Here is our target, the molybdopterin synthase sulfur carrier subunit from Robiginitomaculum sp.: MQDITIQLFGAFRPLGATMALQVPKGASVHDVRAAFADNLPKDLHDLLEVSRFADERAVLAENAIVVENSKLAVLPPVSGG

And here is our starting binder, a nanobody, numbered sequentially along its chain: QVQLVESGGGLVQAGGSLRLSCTASGRTSGIELMAWFRQAPGKERDRVSAIYVEIGLTWYHDSVKGRFTISRDNAKNTVYLQMNSLKPEDTAVYYCAADVWDYDAFRYVYDYWGQGTQVTVSS

Predicted starting complex, target first:
Amino acid sequence: MQDITIQLFGAFRPLGATMALQVPKGASVHDVRAAFADNLPKDLHDLLEVSRFADERAVLAENAIVVENSKLAVLPPVSGG
Amino acid sequence: QVQLVESGGGLVQAGGSLRLSCTASGRTSGIELMAWFRQAPGKERDRVSAIYVEIGLTWYHDSVKGRFTISRDNAKNTVYLQMNSLKPEDTAVYYCAADVWDYDAFRYVYDYWGQGTQVTVSS
């Protein structure tokens, strides 16, 4: 298992500024999305489905592999693309 | 309320550079994304670049990628647009905008806009 931190934006923000998760080593963004969903009220699952994960440099593909102590953000859709 | 004030526009020859600034004041703690838009005469307003002010992730329209750089100074509540290798096609009024999460509409909205700053690139 490895630790990651997700910075929360938009409607996720009331859950806290960040959320810490543990995921298997070699986990993808897809796996992170699933782990995040397990800690999320059902009312936010539809928003999560259309949200994207990013690091400081880029929006990440679903198959991108995350590394230990990654700092990620979950980004709801924005106005104008 | 948030107020946005742009500066740095002007007249420049093709190939030149300008740096735009946008300073936010007021209740800025809810701002998550700041963006630059531009509107040329007879055209629609287009987003040029954006930055997530807390994480630093940036986005660029393809027409400016590699030439423009957006950056931030969170201590001053200011974002910058460094515009290099300017072309006559870049001539427009440039607007700063702030995107905030609207809990009633359950989406981001660009609630705050500056008055714009003119950039004119002559050949």
């Amino acid at each position: 298992m490895q630790d990651i931190t997700i910075q929360l934006f938009g409607a996720f923000r009331p859950l806290g500024a960040t959320m810490a998760l543990q995921v298997p080593k070699g986990a993808s963004v897809h796996d992170v999305r699933a782990a995040f969903a397990d800690n999320l009220p059902k009312d936010l699952h539809d928003l999560l489905e259309v949200s994207r994960f990013a690091d400081e440099r880029a929006v990440l593909a679903e198959n991108a592999i995350v590394v230990e102590n990654s700092k990620l953000a979950v980004l709801p859709p924005v106005s104008g693309g | 309320q948030v107020q946005l004030v742009e500066s740095g526009g002007g007249l420049v020859q093709a190939g030149g550079s300008l740096r735009l600034s946008c300073t936010a004041s007021g209740r800025t703690s809810g701002i998550e994304l700041m963006a630059w838009f531009r509107q040329a005469p007879g055209k629609e307003r287009d987003r040029v670049s954006a930055i997530y002010v807390e994480i630093g992730l940036t986005w660029y329209h393809d027409s400016v990628k590699g030439r423009f750089t957006i950056s931030r100074d969170n201590a001053k509540n200011t974002v910058y647009l460094q515009m290099n290798s300017l072309k006559p096609e870049d001539t427009a009024v440039y607007y700063c905008a702030a995107d905030v999460w609207d809990y009633d509409a359950f989406r981001y909205v660009y609630d705050y806009w500056g008055q714009g700053t003119q950039v004119t690139v002559s050949s």

The site is mostly loop: the target's F9 to A11, D55 to V59, and the tail from P76 to G81. Strands add Q7, A54, A73 and L75, and helices add R13, P14, L44 and L47. Every structure and outcome you will see is computed, not measured. Each trial edits the best binder so far, which we call the template.

We begin in CDR3 with Y103D+Y110L, and the model reports impaired binding. In the template, Y103 hydrogen-bonds to the backbone of the target's G10 and rests against A11 and P14, while Y110 lies on the target's S79. The variant cannot be placed reliably. A short, charged aspartate probably covers that nonpolar patch poorly, but either edit could be responsible.

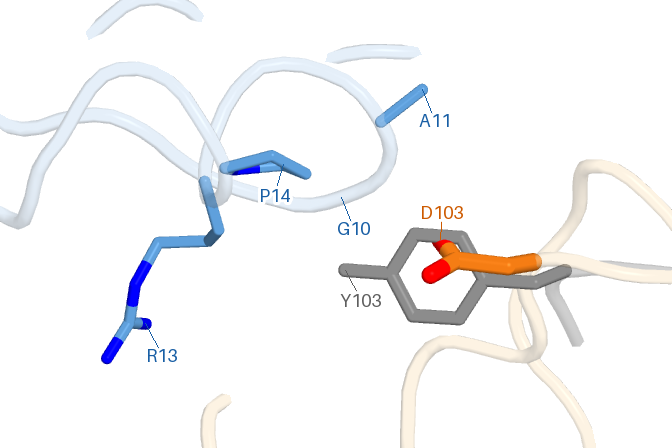
Y103D near the target's G10, A11, R13 and P14, with the old side chain gray, the new one orange and target residues blue. Dashes in these pictures mark polar contacts in a single prediction; a bond that most other predictions lack is treated as absent in the text.

Now I55L+L57N, in CDR2: predicted binding falls far below the template's. I55 sits against the target's F9, E56 and A73, and L57 against its R57 and A58. One edit moves a branch point, the other introduces a polar amide, and together they leave no trustworthy pose. Shape, polarity or both may be at work.

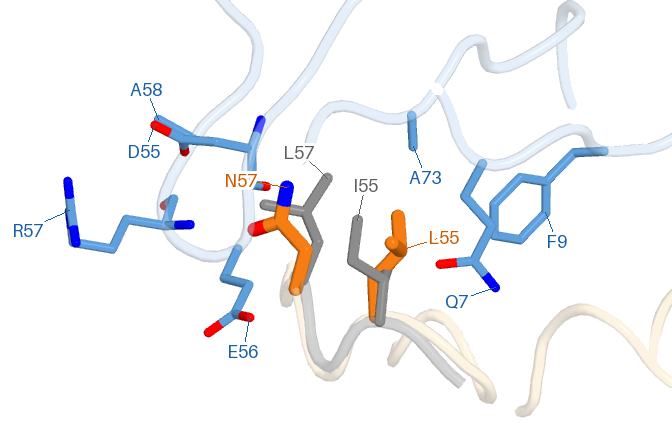
I55L+L57N laid onto the template's pose, near the target's F9, E56, R57, A58 and A73.

With F106V, the complex is predicted to hold less tightly. This CDR3 phenylalanine meets a hydrophobic patch formed by the target's A11, L44 and L47. Valine is also hydrophobic, though shorter and branched near the backbone, and with it the docking becomes uncertain.

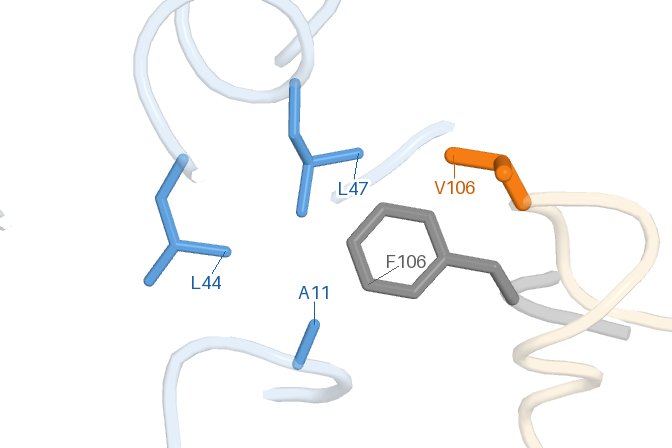
F106V beside the target's A11, L44 and L47.

The F106G variant, modelled with the target, seems to bind about as well as the template, which we keep. Glycine makes no lasting contact, and the binder's Y103 also loses its hydrogen bond to the target's G10. So lost bulk alone cannot account for the valine result, and the contacts don't explain why glycine is tolerated.

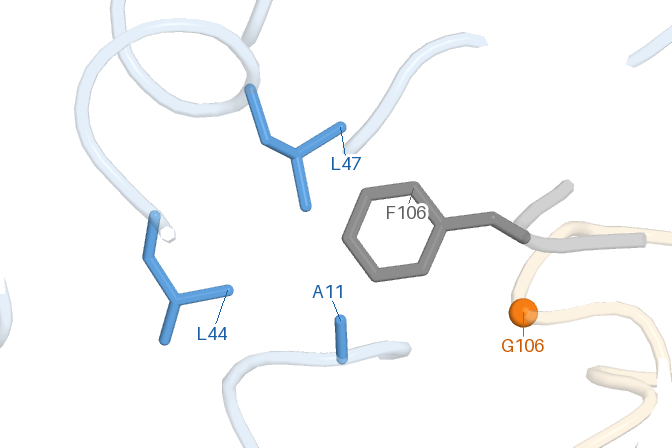
F106G beside the target's A11, L44 and L47.

Once G30S+V53P is made, the binder is expected to grip more tightly, and this becomes our template. Neither position, in CDR1 and CDR2 respectively, steadily touches the target before or after, and the binder's I55 even loses contact with the target's E56. Replacing a glycine and introducing a proline both restrict the backbone, so the loops may be better set for binding. We cannot credit either edit separately.

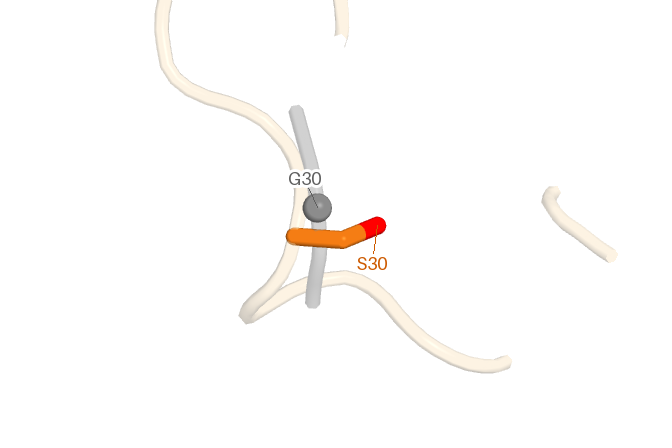
G30S, with no target residue close enough to draw.

For W101Y+Y108P, the model reports severely impaired binding. In CDR3, W101 spreads across the target's G10, A11, L47 and P76, and Y108 lies along its P76 and V78. The variant finds no dependable placement. Tyrosine offers a smaller surface than tryptophan, and proline removes both an aromatic ring and a backbone NH, so both edits are plausible causes.

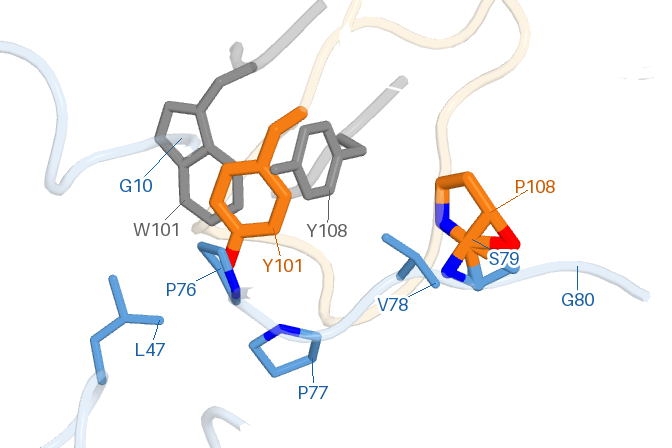
W101Y+Y108P near the target's G10, L47 and P76 to G80.

Next, D104A: predicted binding stays about level, and the edit is not kept. Neither aspartate nor alanine at this CDR3 position keeps hold of the target, which suggests that this charge matters little to the interface.

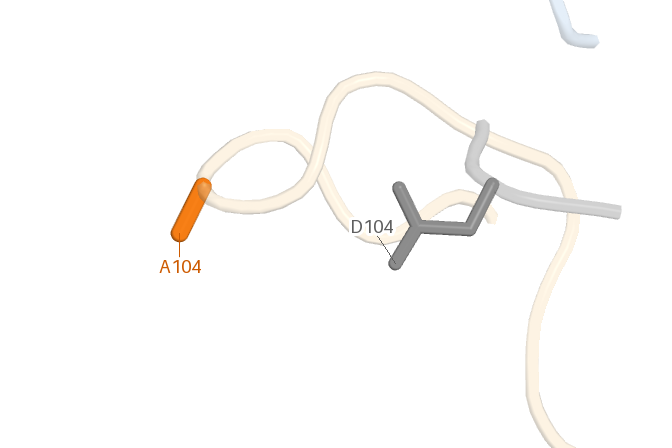
D104A, with the template laid onto the new pose and no target residue close enough to draw.

With L57S+Y103R, the complex is predicted to hold far less tightly. The template's L57 touches the target's A58, and Y103 still bonds to G10 while covering A11 and P14. The model cannot settle on a pose for the variant. Serine gives up nonpolar surface, and arginine may bring positive charge close to the target's R13. Both positions have now appeared in unfavorable pairs twice, but never alone.

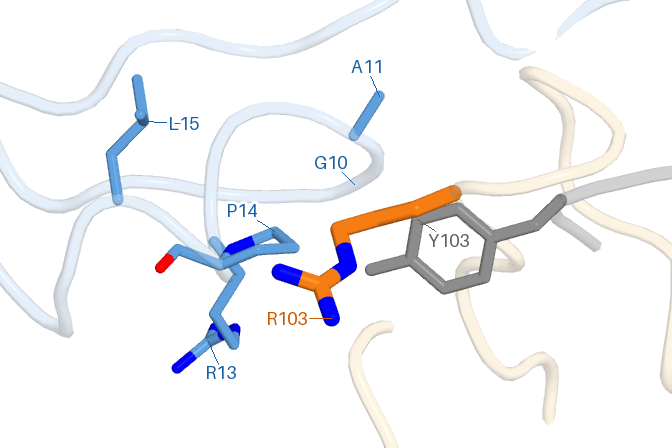
Y103R laid onto the template's pose, near the target's G10, A11, R13 and P14.

The Y52S+I55L variant looks like a much weaker binder in the model. Y52, in CDR2, leans on the target's F9 and L75, and I55 on its F9 and A73. With both changed, the binding mode is unclear. The likely cost is hydrophobic packing around the target's F9, although this pair cannot tell us how the cost divides.

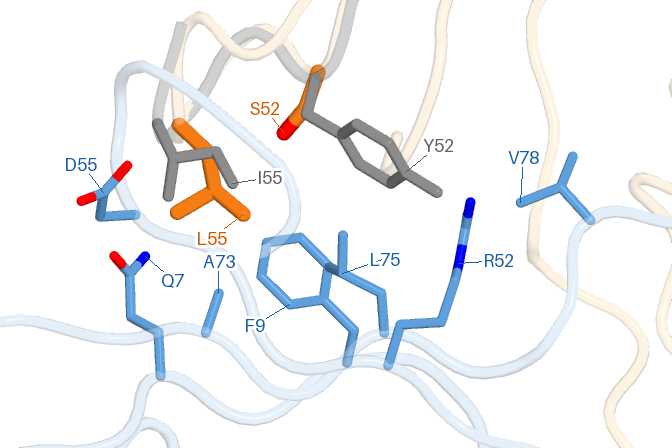
Y52S+I55L laid onto the template's pose, near the target's F9, A73, L75 and V78.

Once Y52G is made on its own, the binder is expected to grip far more loosely. Nothing replaces the ring against the target's F9 and L75, and no convincing pose emerges. Changing position 52 alone is therefore enough for a large predicted loss, probably through missing packing, perhaps also through a floppier loop.

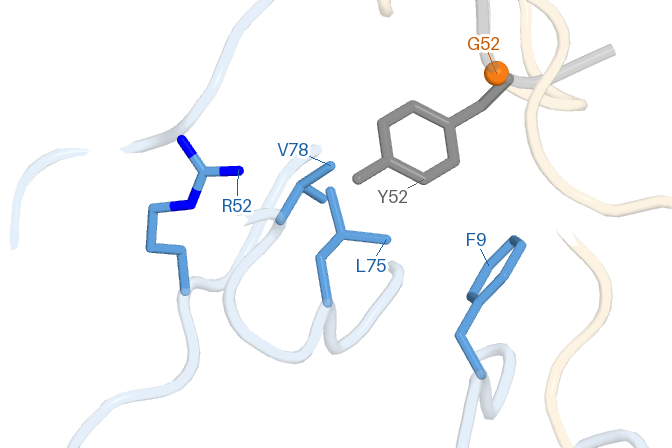
Y52G laid onto the template's pose, near the target's F9, L75 and V78.

For L57H+W101E, the model reports greatly impaired binding. A more polar ring replaces the leucine on the target's A58, and a carboxylate replaces the tryptophan on its G10, A11, L47 and P76. The variant's placement is unreliable. Burying a charge on that largely nonpolar surface should be costly, but the histidine may contribute too.

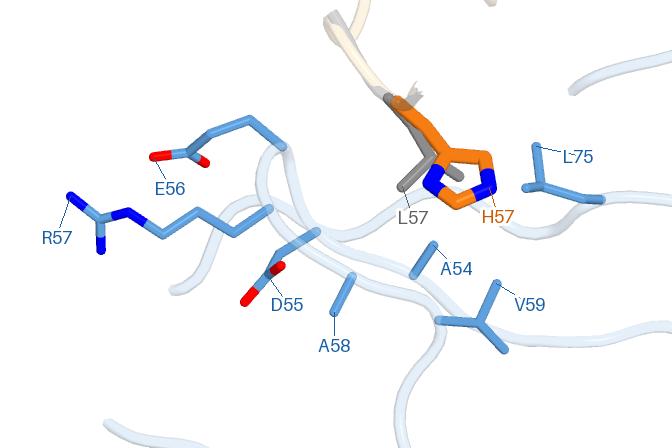
L57H laid onto the template's pose, near the target's D55 to V59.

Now D99I, in CDR3: predicted binding rises far above the template's, and we carry the edit forward. Aspartate only grazes the target's V78, and so does isoleucine, so the contacts don't explain the size of the gain. Possibly a hydrophobic side chain suits the neighborhood of that valine better than a charge, or supports the loop from within.

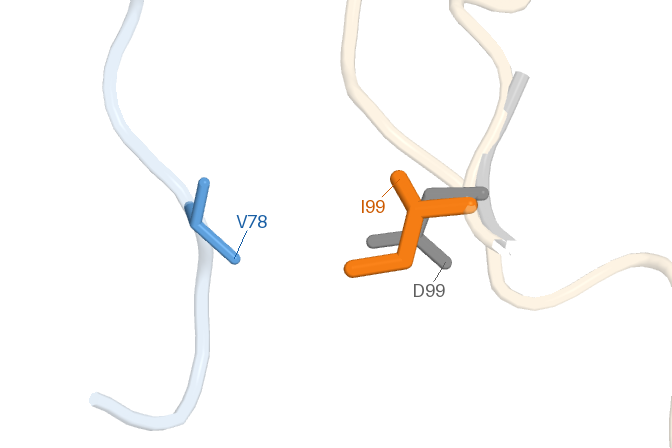
D99I beside the target's V78.

With E32P, the complex is predicted to hold far less tightly. E32, in CDR1, packs against the target's F9 and R13, hydrogen-bonds to the G10 backbone and forms a salt bridge with R13. With proline, no pose is credible. It cannot supply the charge or side-chain hydrogen bonding, and it may also distort the loop.

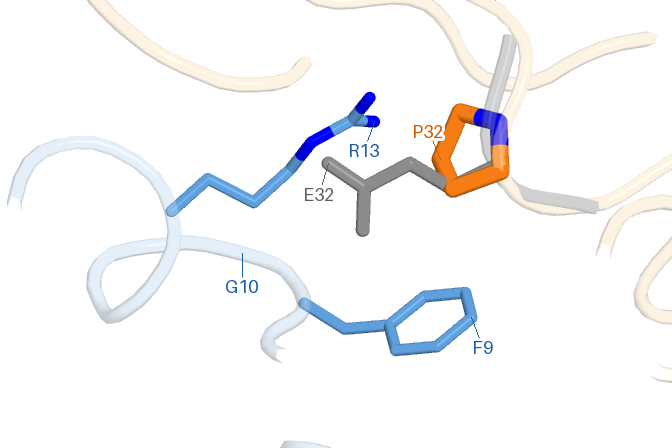
E32P laid onto the template's pose, near the target's F9, G10 and R13.

The Y52M variant appears, in the model, to be a much weaker binder. Methionine is sizeable and hydrophobic, yet the pose that holds tyrosine against the target's F9 and L75 gives way to an uncertain one. Taken with glycine and serine, this suggests that the position needs the flat, rigid shape of an aromatic ring.

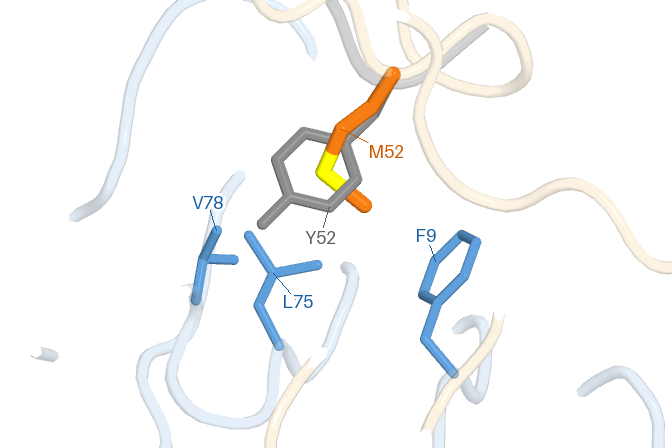
Y52M near the target's F9, L75 and V78.

Once F106L is made, the binder is expected to grip far more loosely. Phenylalanine rests on the target's A11 and L47, whereas leucine merely brushes P14, and the binder's E32 stops packing against the target's R13. The interface seems to shift. Branched side chains may fit awkwardly here in a way that glycine avoids, though glycine was tried on an earlier template.

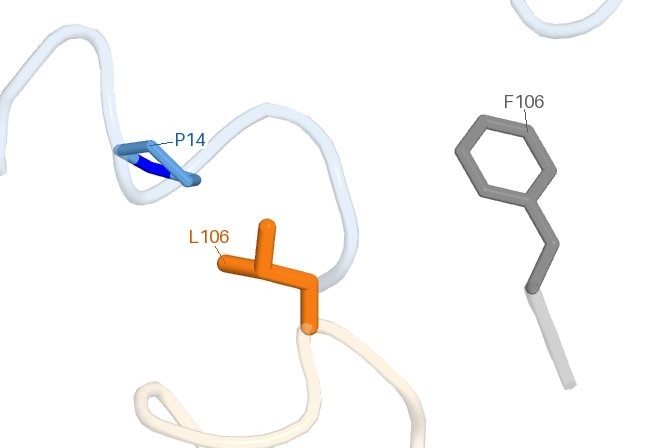
F106L near the target's P14, with the template laid onto the new pose.

For Y110N, the model reports improved binding, and we keep the edit. Tyrosine only skims the target's V78 and S79, asparagine only skims G81, and the binder's I55 loses contact with the target's A73. A small polar residue may sit more comfortably beside the tail, but the contacts give no clear reason.

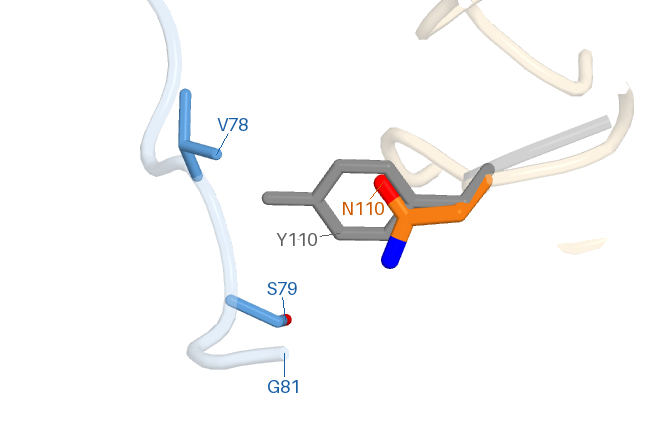
Y110N near the target's V78, S79 and G81.

That leaves G30S+V53P+D99I+Y110N as the best design, with a confidently modelled interface and predicted binding far better than at the start: QVQLVESGGGLVQAGGSLRLSCTASGRTSSIELMAWFRQAPGKERDRVSAIYPEIGLTWYHDSVKGRFTISRDNAKNTVYLQMNSLKPEDTAVYYCAAIVWDYDAFRYVNDYWGQGTQVTVSS

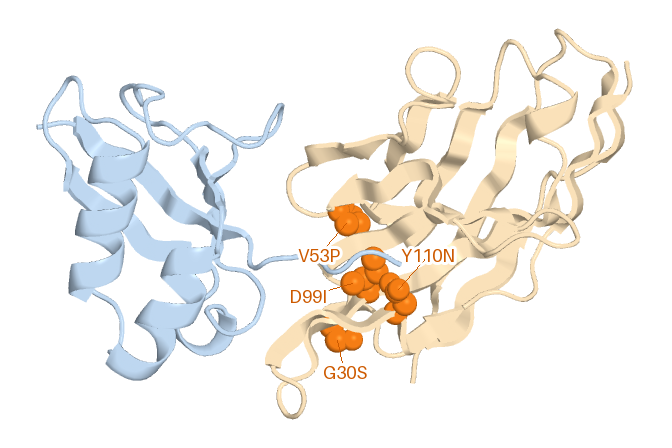
The final complex, with the target pale blue, the binder pale orange and side chains that differ from the start as orange spheres.

So what does this target want? The predictions favor a tyrosine at binder position 52, against the target's F9 and L75, and a glutamate at 32, bonding to the G10 backbone. They also favor retaining the binder's W101, Y103 and Y108 along the target's G10 to P14 and P76 to V78, and its hydrophobic I55 and L57 on F9 and A58, although those positions were only changed in pairs. At 106, phenylalanine is preferred to valine or leucine, while glycine is tolerated.

The binder's L33 on the target's V78, R47 bonding to the tail backbone, and E54 pairing with Q7 and R13 complete the modelled interface, and remain untested.

The predicted gains all lie at positions with little or no direct contact: isoleucine at 99, asparagine at 110, and serine at 30 together with proline at 53. The predictions therefore favor tuning those margins, and they argue against shrinking or charging the main aromatic contacts, making the CDR2 hydrophobes polar, or putting proline at 32.